Student: One tryptophan sits on a strand of this DUF1672 domain-containing protein, with acidic loops nearby. The target sequence is MENDHQGTSSTKKEQEKQYENNFISVQKYTGQGYSLDGGEENDKIAEAHRAEVVKAAEQFFLKKYKTKVKVHNLVGNRDGVTVFVESVGEPHFYTYAVVPIEQDKIVGSETFSQEDQVEGAIRSGIYAMIYANEIHNLDDYLKQITSKYPVVGKTSAAVANVGGNDYSTPYYYITILDTAINVDVVKIYLKHPEWTKDDWQKRLLKATLDPEQVWITIQLYMKESDRKPDRALFNEVVSDVEVMKSLPPGAYSILLHDNRIGKDSATGSKTNSLERGDPDEIIKR

The starting design, a 64-residue minibinder, is MSLEEEMLKKYGIDPEKFGLYFDSAHGVWKPAPPSNKSLSPELKEMFELLKKANFELRRERRKR

This is the structural model for those sequences.
Amino acid sequence: MENDHQGTSSTKKEQEKQYENNFISVQKYTGQGYSLDGGEENDKIAEAHRAEVVKAAEQFFLKKYKTKVKVHNLVGNRDGVTVFVESVGEPHFYTYAVVPIEQDKIVGSETFSQEDQVEGAIRSGIYAMIYANEIHNLDDYLKQITSKYPVVGKTSAAVANVGGNDYSTPYYYITILDTAINVDVVKIYLKHPEWTKDDWQKRLLKATLDPEQVWITIQLYMKESDRKPDRALFNEVVSDVEVMKSLPPGAYSILLHDNRIGKDSATGSKTNSLERGDPDEIIKR
Amino acid sequence: MSLEEEMLKKYGIDPEKFGLYFDSAHGVWKPAPPSNKSLSPELKEMFELLKKANFELRRERRKR
Repeated sequence: MENDHQGTSSTKKEQEKQYENNFISVQKYTGQGYSLDGGEENDKIAEAHRAEVVKAAEQFFLKKYKTKVKVHNLVGNRDGVTVFVESVGEPHFYTYAVVPIEQDKIVGSETFSQEDQVEGAIRSGIYAMIYANEIHNLDDYLKQITSKYPVVGKTSAAVANVGGNDYSTPYYYITILDTAINVDVVKIYLKHPEWTKDDWQKRLLKATLDPEQVWITIQLYMKESDRKPDRALFNEVVSDVEVMKSLPPGAYSILLHDNRIGKDSATGSKTNSLERGDPDEIIKR
Repeated sequence: MSLEEEMLKKYGIDPEKFGLYFDSAHGVWKPAPPSNKSLSPELKEMFELLKKANFELRRERRKR
């Protein structure tokens, strides 16, 4: 008669163990355990042919986007392998492309990217060149906060190995929607891949930016493994960003997580996370 | 039904079919990141409709 009670207890204990197995200290996470649906077999095939996969990805970015990239991580998916890359130099960004695998063969000539994925990354890197001074101010602020409080960001390795999140640091990433700037930045980049910060600032002197279409997502983690997100700390960061001047123009969302990040998703968001975001994003013009 | 779900229904988008989740930080629906499924015509059409749905959704959420 009491077997249901025992079964319920065992199921709950198994759920807690699965949760613990999936989450790891953000300070120890470098992308391990990140996976894509249906990718287990293609993980193996891609790693066995790593040099061919890397070459295909490098050639794709150079030929189509005139961009040298560094390959960081290979993650199998149902259709092939996702190749996470970082641009070499400026514009600086992270992104990815897919190298198809068909009948256990690398099909490098069919390498492709999702619509707007690489283009968005390029826009974000160029945005950061245009607003380099404001980016510096944001970086300085986040350095001060992480020195003053026991909070951290992602590791640099995790930023490089997973996500492919455009212009990124350990503490934030920047998303630039395709209509945020009223000129076709990607088209200009393909004509002038060698342009410097000064070239871009001069070219876009008269262009307009819609800050509501520039999304700046700040993500901080508690440094200590047993601490819940600290509301007072979170409120201070929100207040600081609200009053600061000379920040990059955009719509800011701010999140504070506990120390743990999900391995399979590379995200820290949980029910106990603190968040200031839409519809109450902080708009900097 | 939430405003967020009603907006997808208005544009004929089934979030479960396309693996969409709601990103509350920015008030938009996103595919589970990273999205690495084949670029089928159906998926491409869904992304175009999703852009429109998300634009309208952000506007509606800000009217509060």

How do they meet?

Tutor: That tryptophan, target W215, lies against binder H26, V28 and R58, while a binder loop reaches toward target Y96 and Q114. Every structure and outcome here is a computed prediction, with no laboratory measurement behind it. Each variant is compared with the incumbent, the best design so far.

Student: Binder G27, in the second strand, grazes target D278, and K44, in the second helix, grazes target E115. After G27R and K44Y, how well does it bind?

Tutor: Probably far less well. No reliable bound arrangement emerges. Glycine may allow a backbone shape that arginine resists, but either replacement could be responsible.

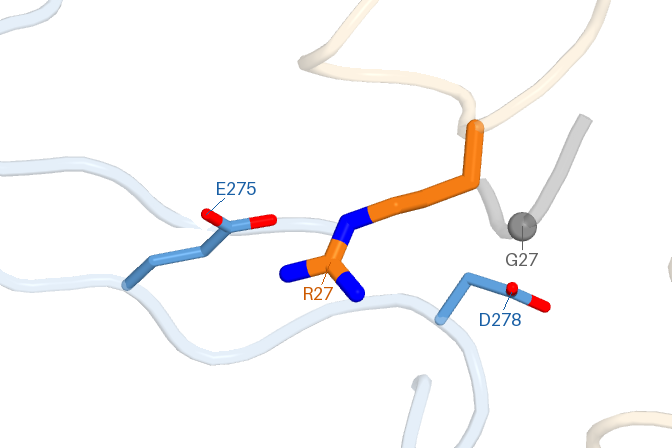
G27R is shown near target E275 and D278, with the old residue gray, the new side chain orange and target residues blue. In every panel, a dashed line is a polar contact in that particular model; the text follows the consensus of the predictions, so the two can differ.

Student: Consider N36S with R58A. Loop residue N36 brushes target D79. Helical R58 rests on target W215, hydrogen-bonds to the E212 backbone and forms salt bridges with D278 and E281. Does this raise, lower or preserve binding?

Tutor: It lowers predicted binding sharply, leaving the binder's placement uncertain. Alanine has neither arginine's reach nor its charge, so R58A is the likelier cause, though it is not isolated.

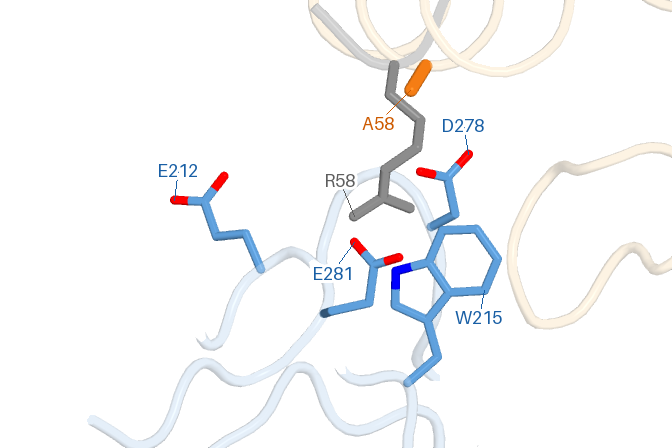
R58A is shown with target E212, W215, D278 and E281.

Student: Would L39P with R58M bind better or worse than the incumbent? It changes that same arginine and a loop leucine lying against target Q114.

Tutor: Worse, by prediction, with no dependable picture of the complex. Methionine is long enough to keep some packing, but cannot form salt bridges. Proline may also constrain the loop unfavorably.

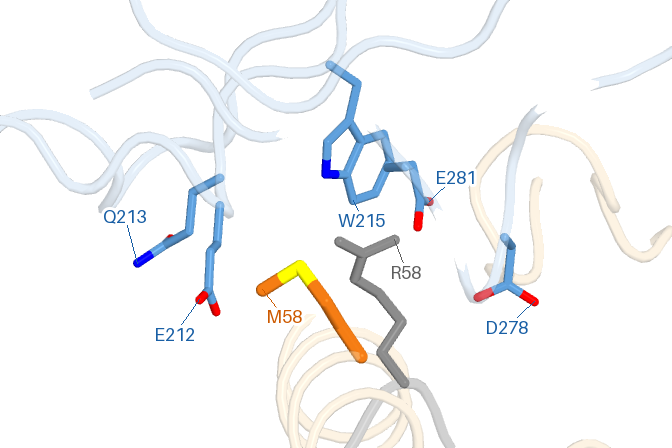
R58M is shown with target E212, Q213, W215, D278 and E281.

Student: Loop residue H26 contacts target W215 and hydrogen-bonds to T217. Helical R61 engages both the charge and the backbone of target D278. How well does the binder hold after H26S and R61M?

Tutor: Probably much less well, and its position is unresolved. Serine lacks a ring to set against tryptophan, and methionine lacks a charge to pair with aspartate. Both losses plausibly matter.

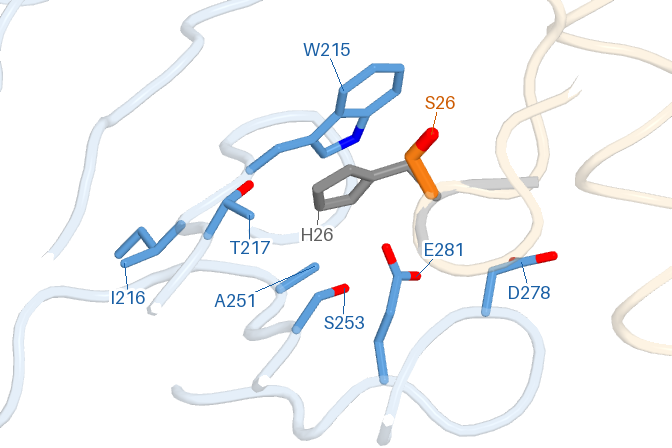
H26S is overlaid on the earlier design's pose, near target W215 and T217.

Student: Take A25N with R61Y, replacing that arginine again. The backbone of loop residue A25 hydrogen-bonds to target S253, E275 and D278. Does binding rise, fall or hold?

Tutor: It is predicted to fall steeply, and no trustworthy contacts can be read. Tyrosine cannot supply the salt bridge, and asparagine may be costly to bury without partners for its amide.

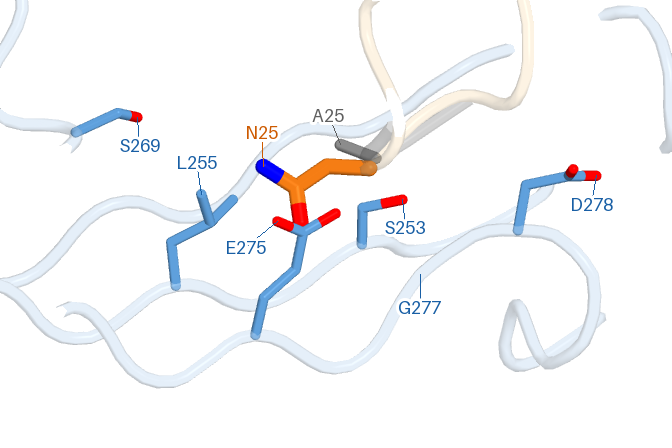
A25N is overlaid on the earlier design's pose, near target S253, L255, E275 and D278.

Student: Strand residue V28 sits against target W215, while loop residue S38 has no lasting target contact. Would V28M with S38N bind better or worse?

Tutor: Worse is the expectation, with no settled docking. Compact, branched valine suits a strand and may fit the tryptophan better than flexible methionine, although S38N could contribute.

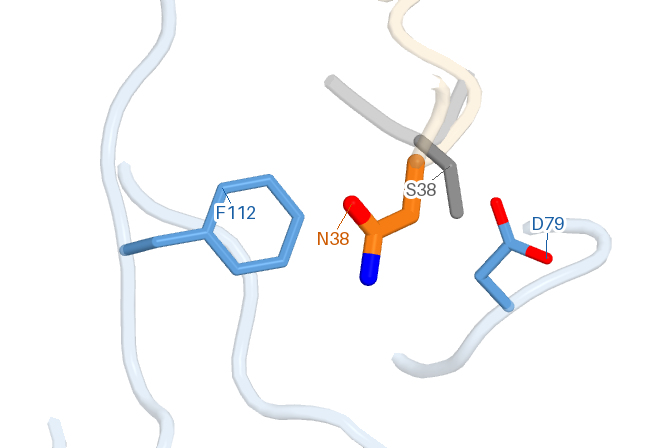
S38N is shown with target D79 and F112.

Student: Loop residue K37 only skims target D79, and R58 lies between target W215 and its acidic neighbors. How is binding after K37I and R58P?

Tutor: Probably far weaker, with no convincing bound structure. Proline removes the arginine's charge and probably disturbs the helix too. The starting design remains the incumbent.

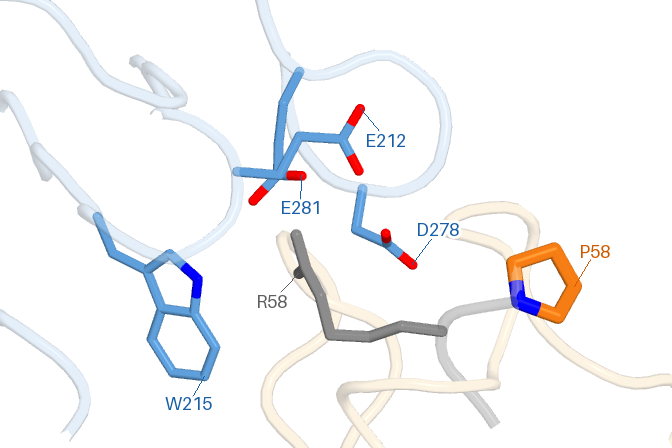
R58P is overlaid on the earlier design's pose, with target E212, W215, D278 and E281.

Student: Consider A25I with K37T. The alanine bonds to the target through its backbone, and the lysine has that faint contact with target D79. Is binding raised, lowered or preserved?

Tutor: Raised greatly, in the prediction, and both replacements carry forward. Binder I25 packs against target L255 and keeps the backbone bond to D278, though those to S253 and E275 drop out. Binder T37 only brushes target D79 and F112, while binder P34 gains contact with target T82. Hydrophobic packing between isoleucine and leucine is a plausible explanation, but the replacements' effects cannot be separated.

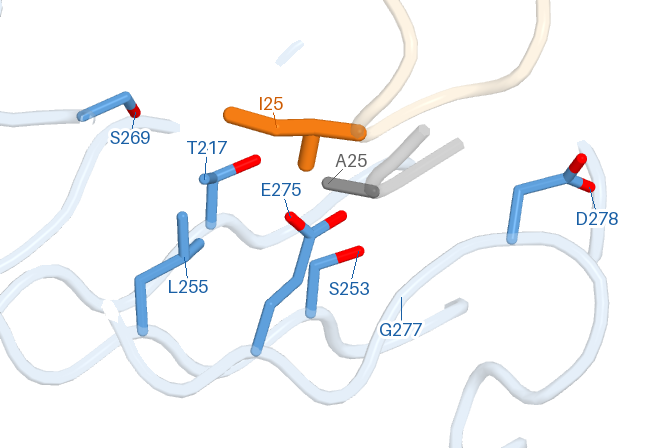
A25I is shown with target S253, L255, E275 and D278.

Student: Binder H26 and V28 both lean on target W215, and the histidine also touches and hydrogen-bonds to target T217. Would H26F with V28S bind better or worse than the new incumbent?

Tutor: Far worse, as modelled, and the binder finds no clear seat. Phenylalanine keeps a ring but cannot make that hydrogen bond, while serine offers less nonpolar surface. Either could undermine the fit around the tryptophan.

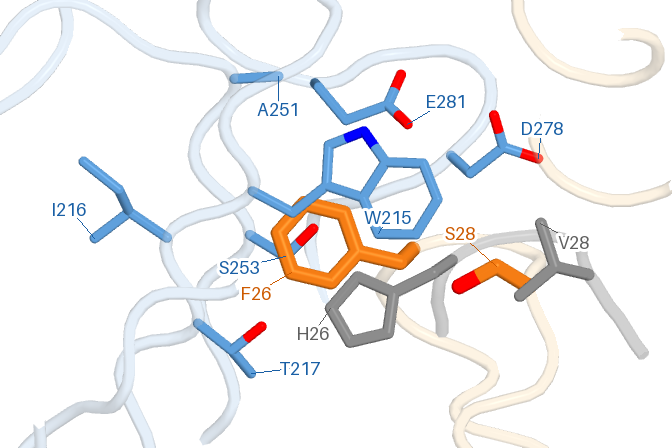
H26F and V28S are shown with target W215, T217 and neighboring residues.

Student: In the binder's second helix, K44 grazes target E115 and F47 lies against it. After K44N and F47Y, how well does it bind?

Tutor: Probably about as well as before, so the incumbent stays. Binder N44 and Y47 make the same contacts as their predecessors. Presumably the lysine contributes little, and tyrosine preserves the ring's packing.

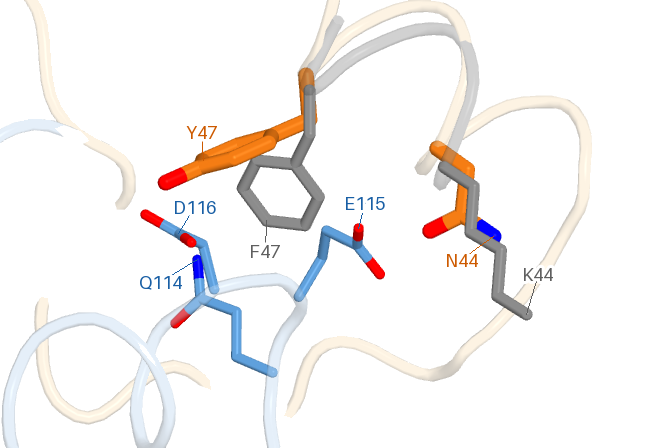
F47Y and K44N are shown with target Q114, E115 and D116.

Student: Take N36R with L43F. Binder N36 lightly touches target D37, N77, R78 and D79, while helical L43 has no consistent target partner. Does this raise, lower or preserve binding?

Tutor: It raises predicted binding, and both replacements join the incumbent. Binder R36 forms salt bridges with target E102 and E110, lies along D79 and P100, and hydrogen-bonds through its backbone to D79. Binder F43 meets target Q114, as does the backbone of binder A32. Binder P33 gains target L36, and binder P34 trades target L36 and T82 for V98. A long positive side chain reaching an acidic patch and a ring reaching the glutamine could both help.

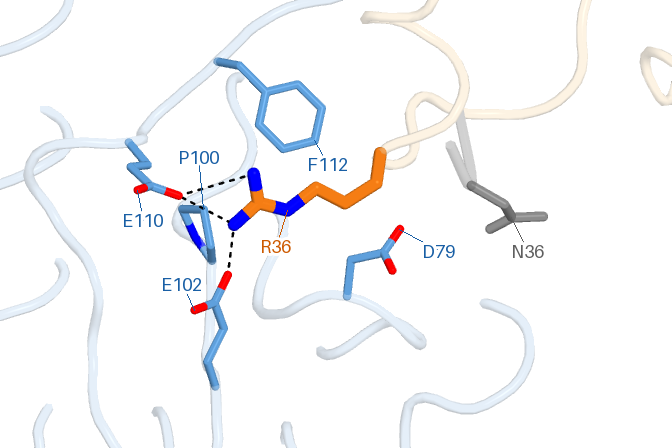
N36R is shown with target D79, P100, E102, E110 and F112, with the old binder overlaid on the new pose.

Student: Binder I25 rests on target L255, and loop residue S35 skims target D79 and F112. Would I25V with S35P bind better or worse?

Tutor: Worse, by prediction. Valine keeps the leucine contact and the backbone bond, and proline grazes target Q114. However, binder H26 loses target Y173, and both the hydrogen bond from binder S38 and the packing from F43 to target Q114 disappear. Proline may reshape the loop, and valine may fill its space less fully.

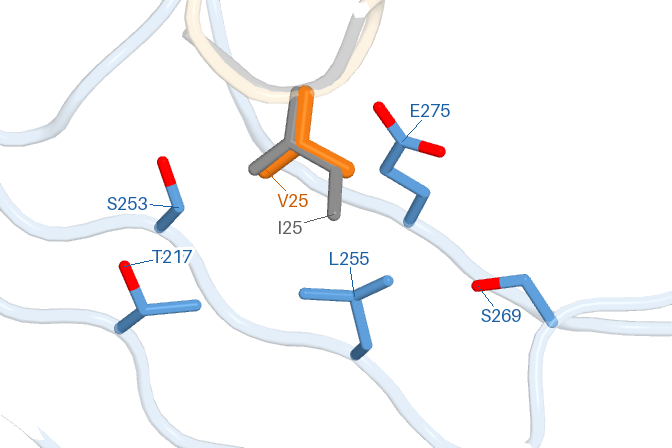
I25V is shown with target T217, S253, L255, S269 and E275.

Student: Loop residue A32 hydrogen-bonds through its backbone to target Q114. How is binding after A32F together with the same S35P?

Tutor: Probably weaker. Binder F32 reaches target L36 and Y96 but gives up that bond, and binder P35 merely brushes target D79 and F112. Binder S38 and F43 again lose target Q114. The repeated loss casts suspicion on the shared proline, without proving it responsible.

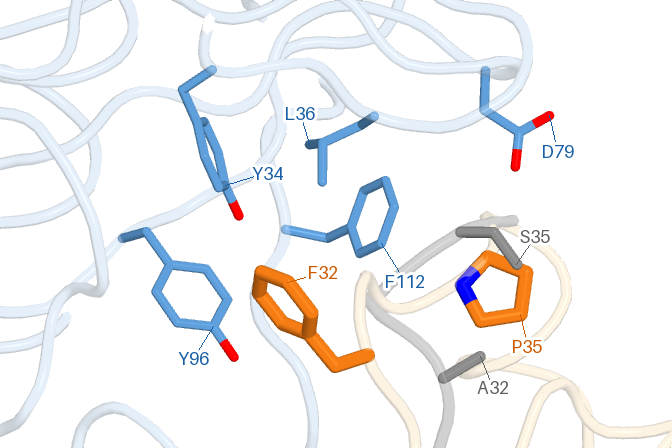
A32F and S35P are shown with target Y34, L36, D79, Y96 and F112.

Student: Consider I25Y with R59H. The isoleucine sits against target L255, while helical R59 has no persistent target contact. Does binding rise, fall or hold?

Tutor: Computed binding falls sharply. Binder Y25 keeps the leucine contact and backbone bond, and even adds a hydrogen bond to target S269. Binder H59 still has no steady partner, and binder H26 stops packing against target T217. The bulky tyrosine may displace its neighbor, but these contacts hardly explain so large a drop.

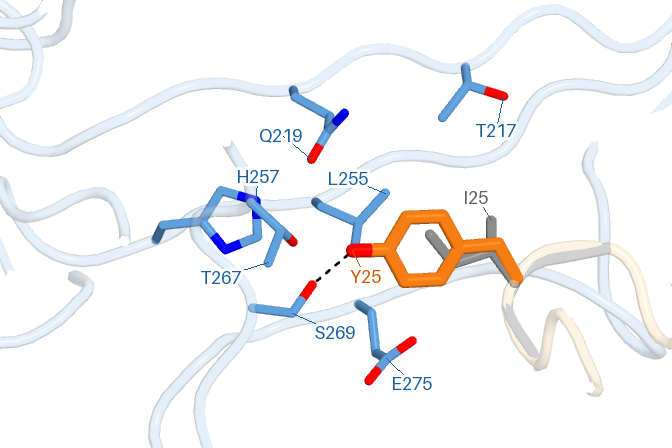
I25Y is shown with target T217, L255, S269 and neighboring residues.

Student: Binder R36 pairs with target E102 and E110, and binder R58 with target D278 and E281. Would R36H with R58W bind better or worse?

Tutor: Much worse is the prediction. Binder H36 packs and hydrogen-bonds at target D79, and binder W58 rests on target E212, but the arginines' salt bridges are gone. Binder A32, S38 and F43 also release target Q114. Binder R62 gains a bridge to target D278, apparently too little to make up for the lost charge and contacts.

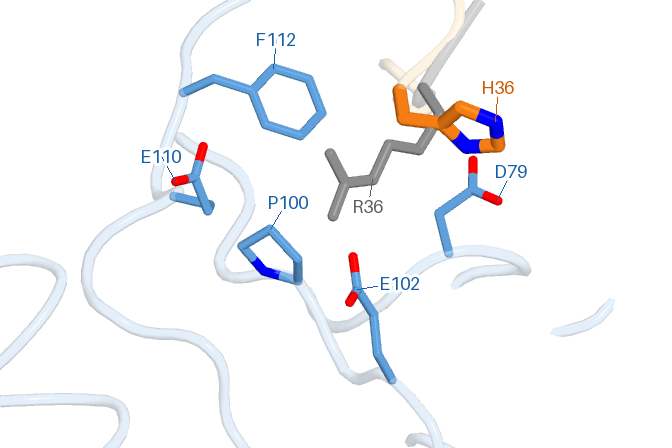
R36H is shown with target D79, P100, E102, E110 and F112.

Student: With binder V28 against target W215 and binder R36 reaching the glutamates, how well does it bind after V28L and R36P?

Tutor: Probably far less well. Leucine still meets the tryptophan, and proline lies against target D79 and F112, without the salt bridges or backbone bond. Binder S38 and F43 lose target Q114, and binder R58 loses its bond to target E212. Proline's missing charge and backbone hydrogen offer a likely reason, though leucine may also shift the fit.

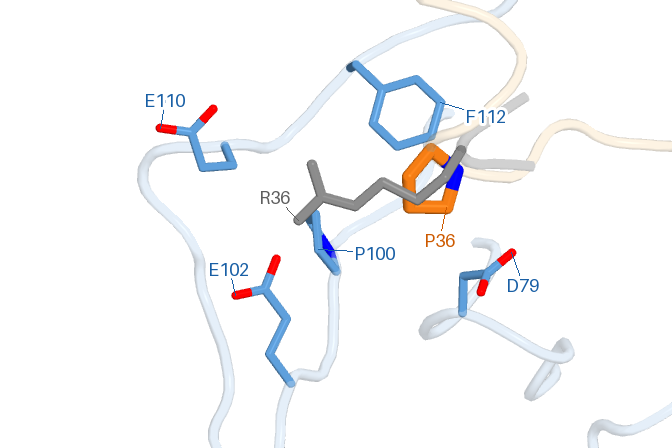
R36P is shown with target D79, P100, E102, E110 and F112.

Student: Which design ranks best overall?

Tutor: The one carrying A25I, N36R, K37T and L43F, which has a confidently modelled interface and is predicted to bind far better than the start. Its sequence is MSLEEEMLKKYGIDPEKFGLYFDSIHGVWKPAPPSRTSLSPEFKEMFELLKKANFELRRERRKR

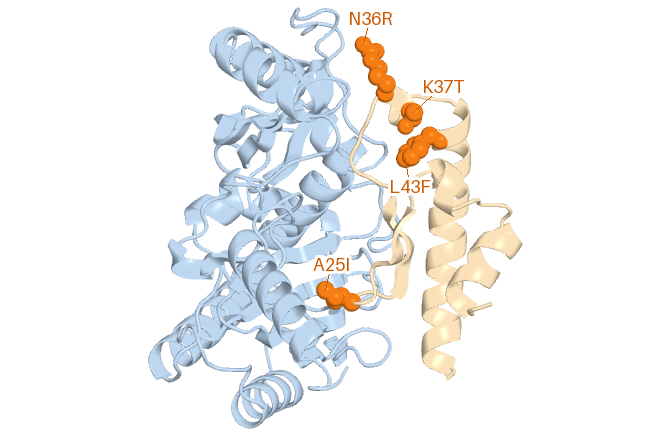
The final complex is shown with the target pale blue, the binder pale orange and side chains that differ from the start as orange spheres.

Student: What does this target want from a binder?

Tutor: Since the replacements come in pairs, preferences at single positions are inferences. The predictions favor long positive side chains at both acidic patches: binder R36 toward target E102 and E110, and binder R58, R61 and R62 toward target D278 and E281. Around target W215, they favor a hydrogen-bonding ring at binder position 26 and compact valine at 28. Against target L255, they favor a medium hydrophobic residue at binder position 25, with isoleucine ahead of smaller, polar or aromatic alternatives. They also favor surrounding target Q114 with binder F43, S38 and the A32 backbone.

Binder positions 44 and 47 appear to tolerate asparagine and tyrosine, respectively. The predictions argue against removing the arginines at 36, 58 or 61, introducing proline into the contact loop or second helix, and, more tentatively, replacing G27.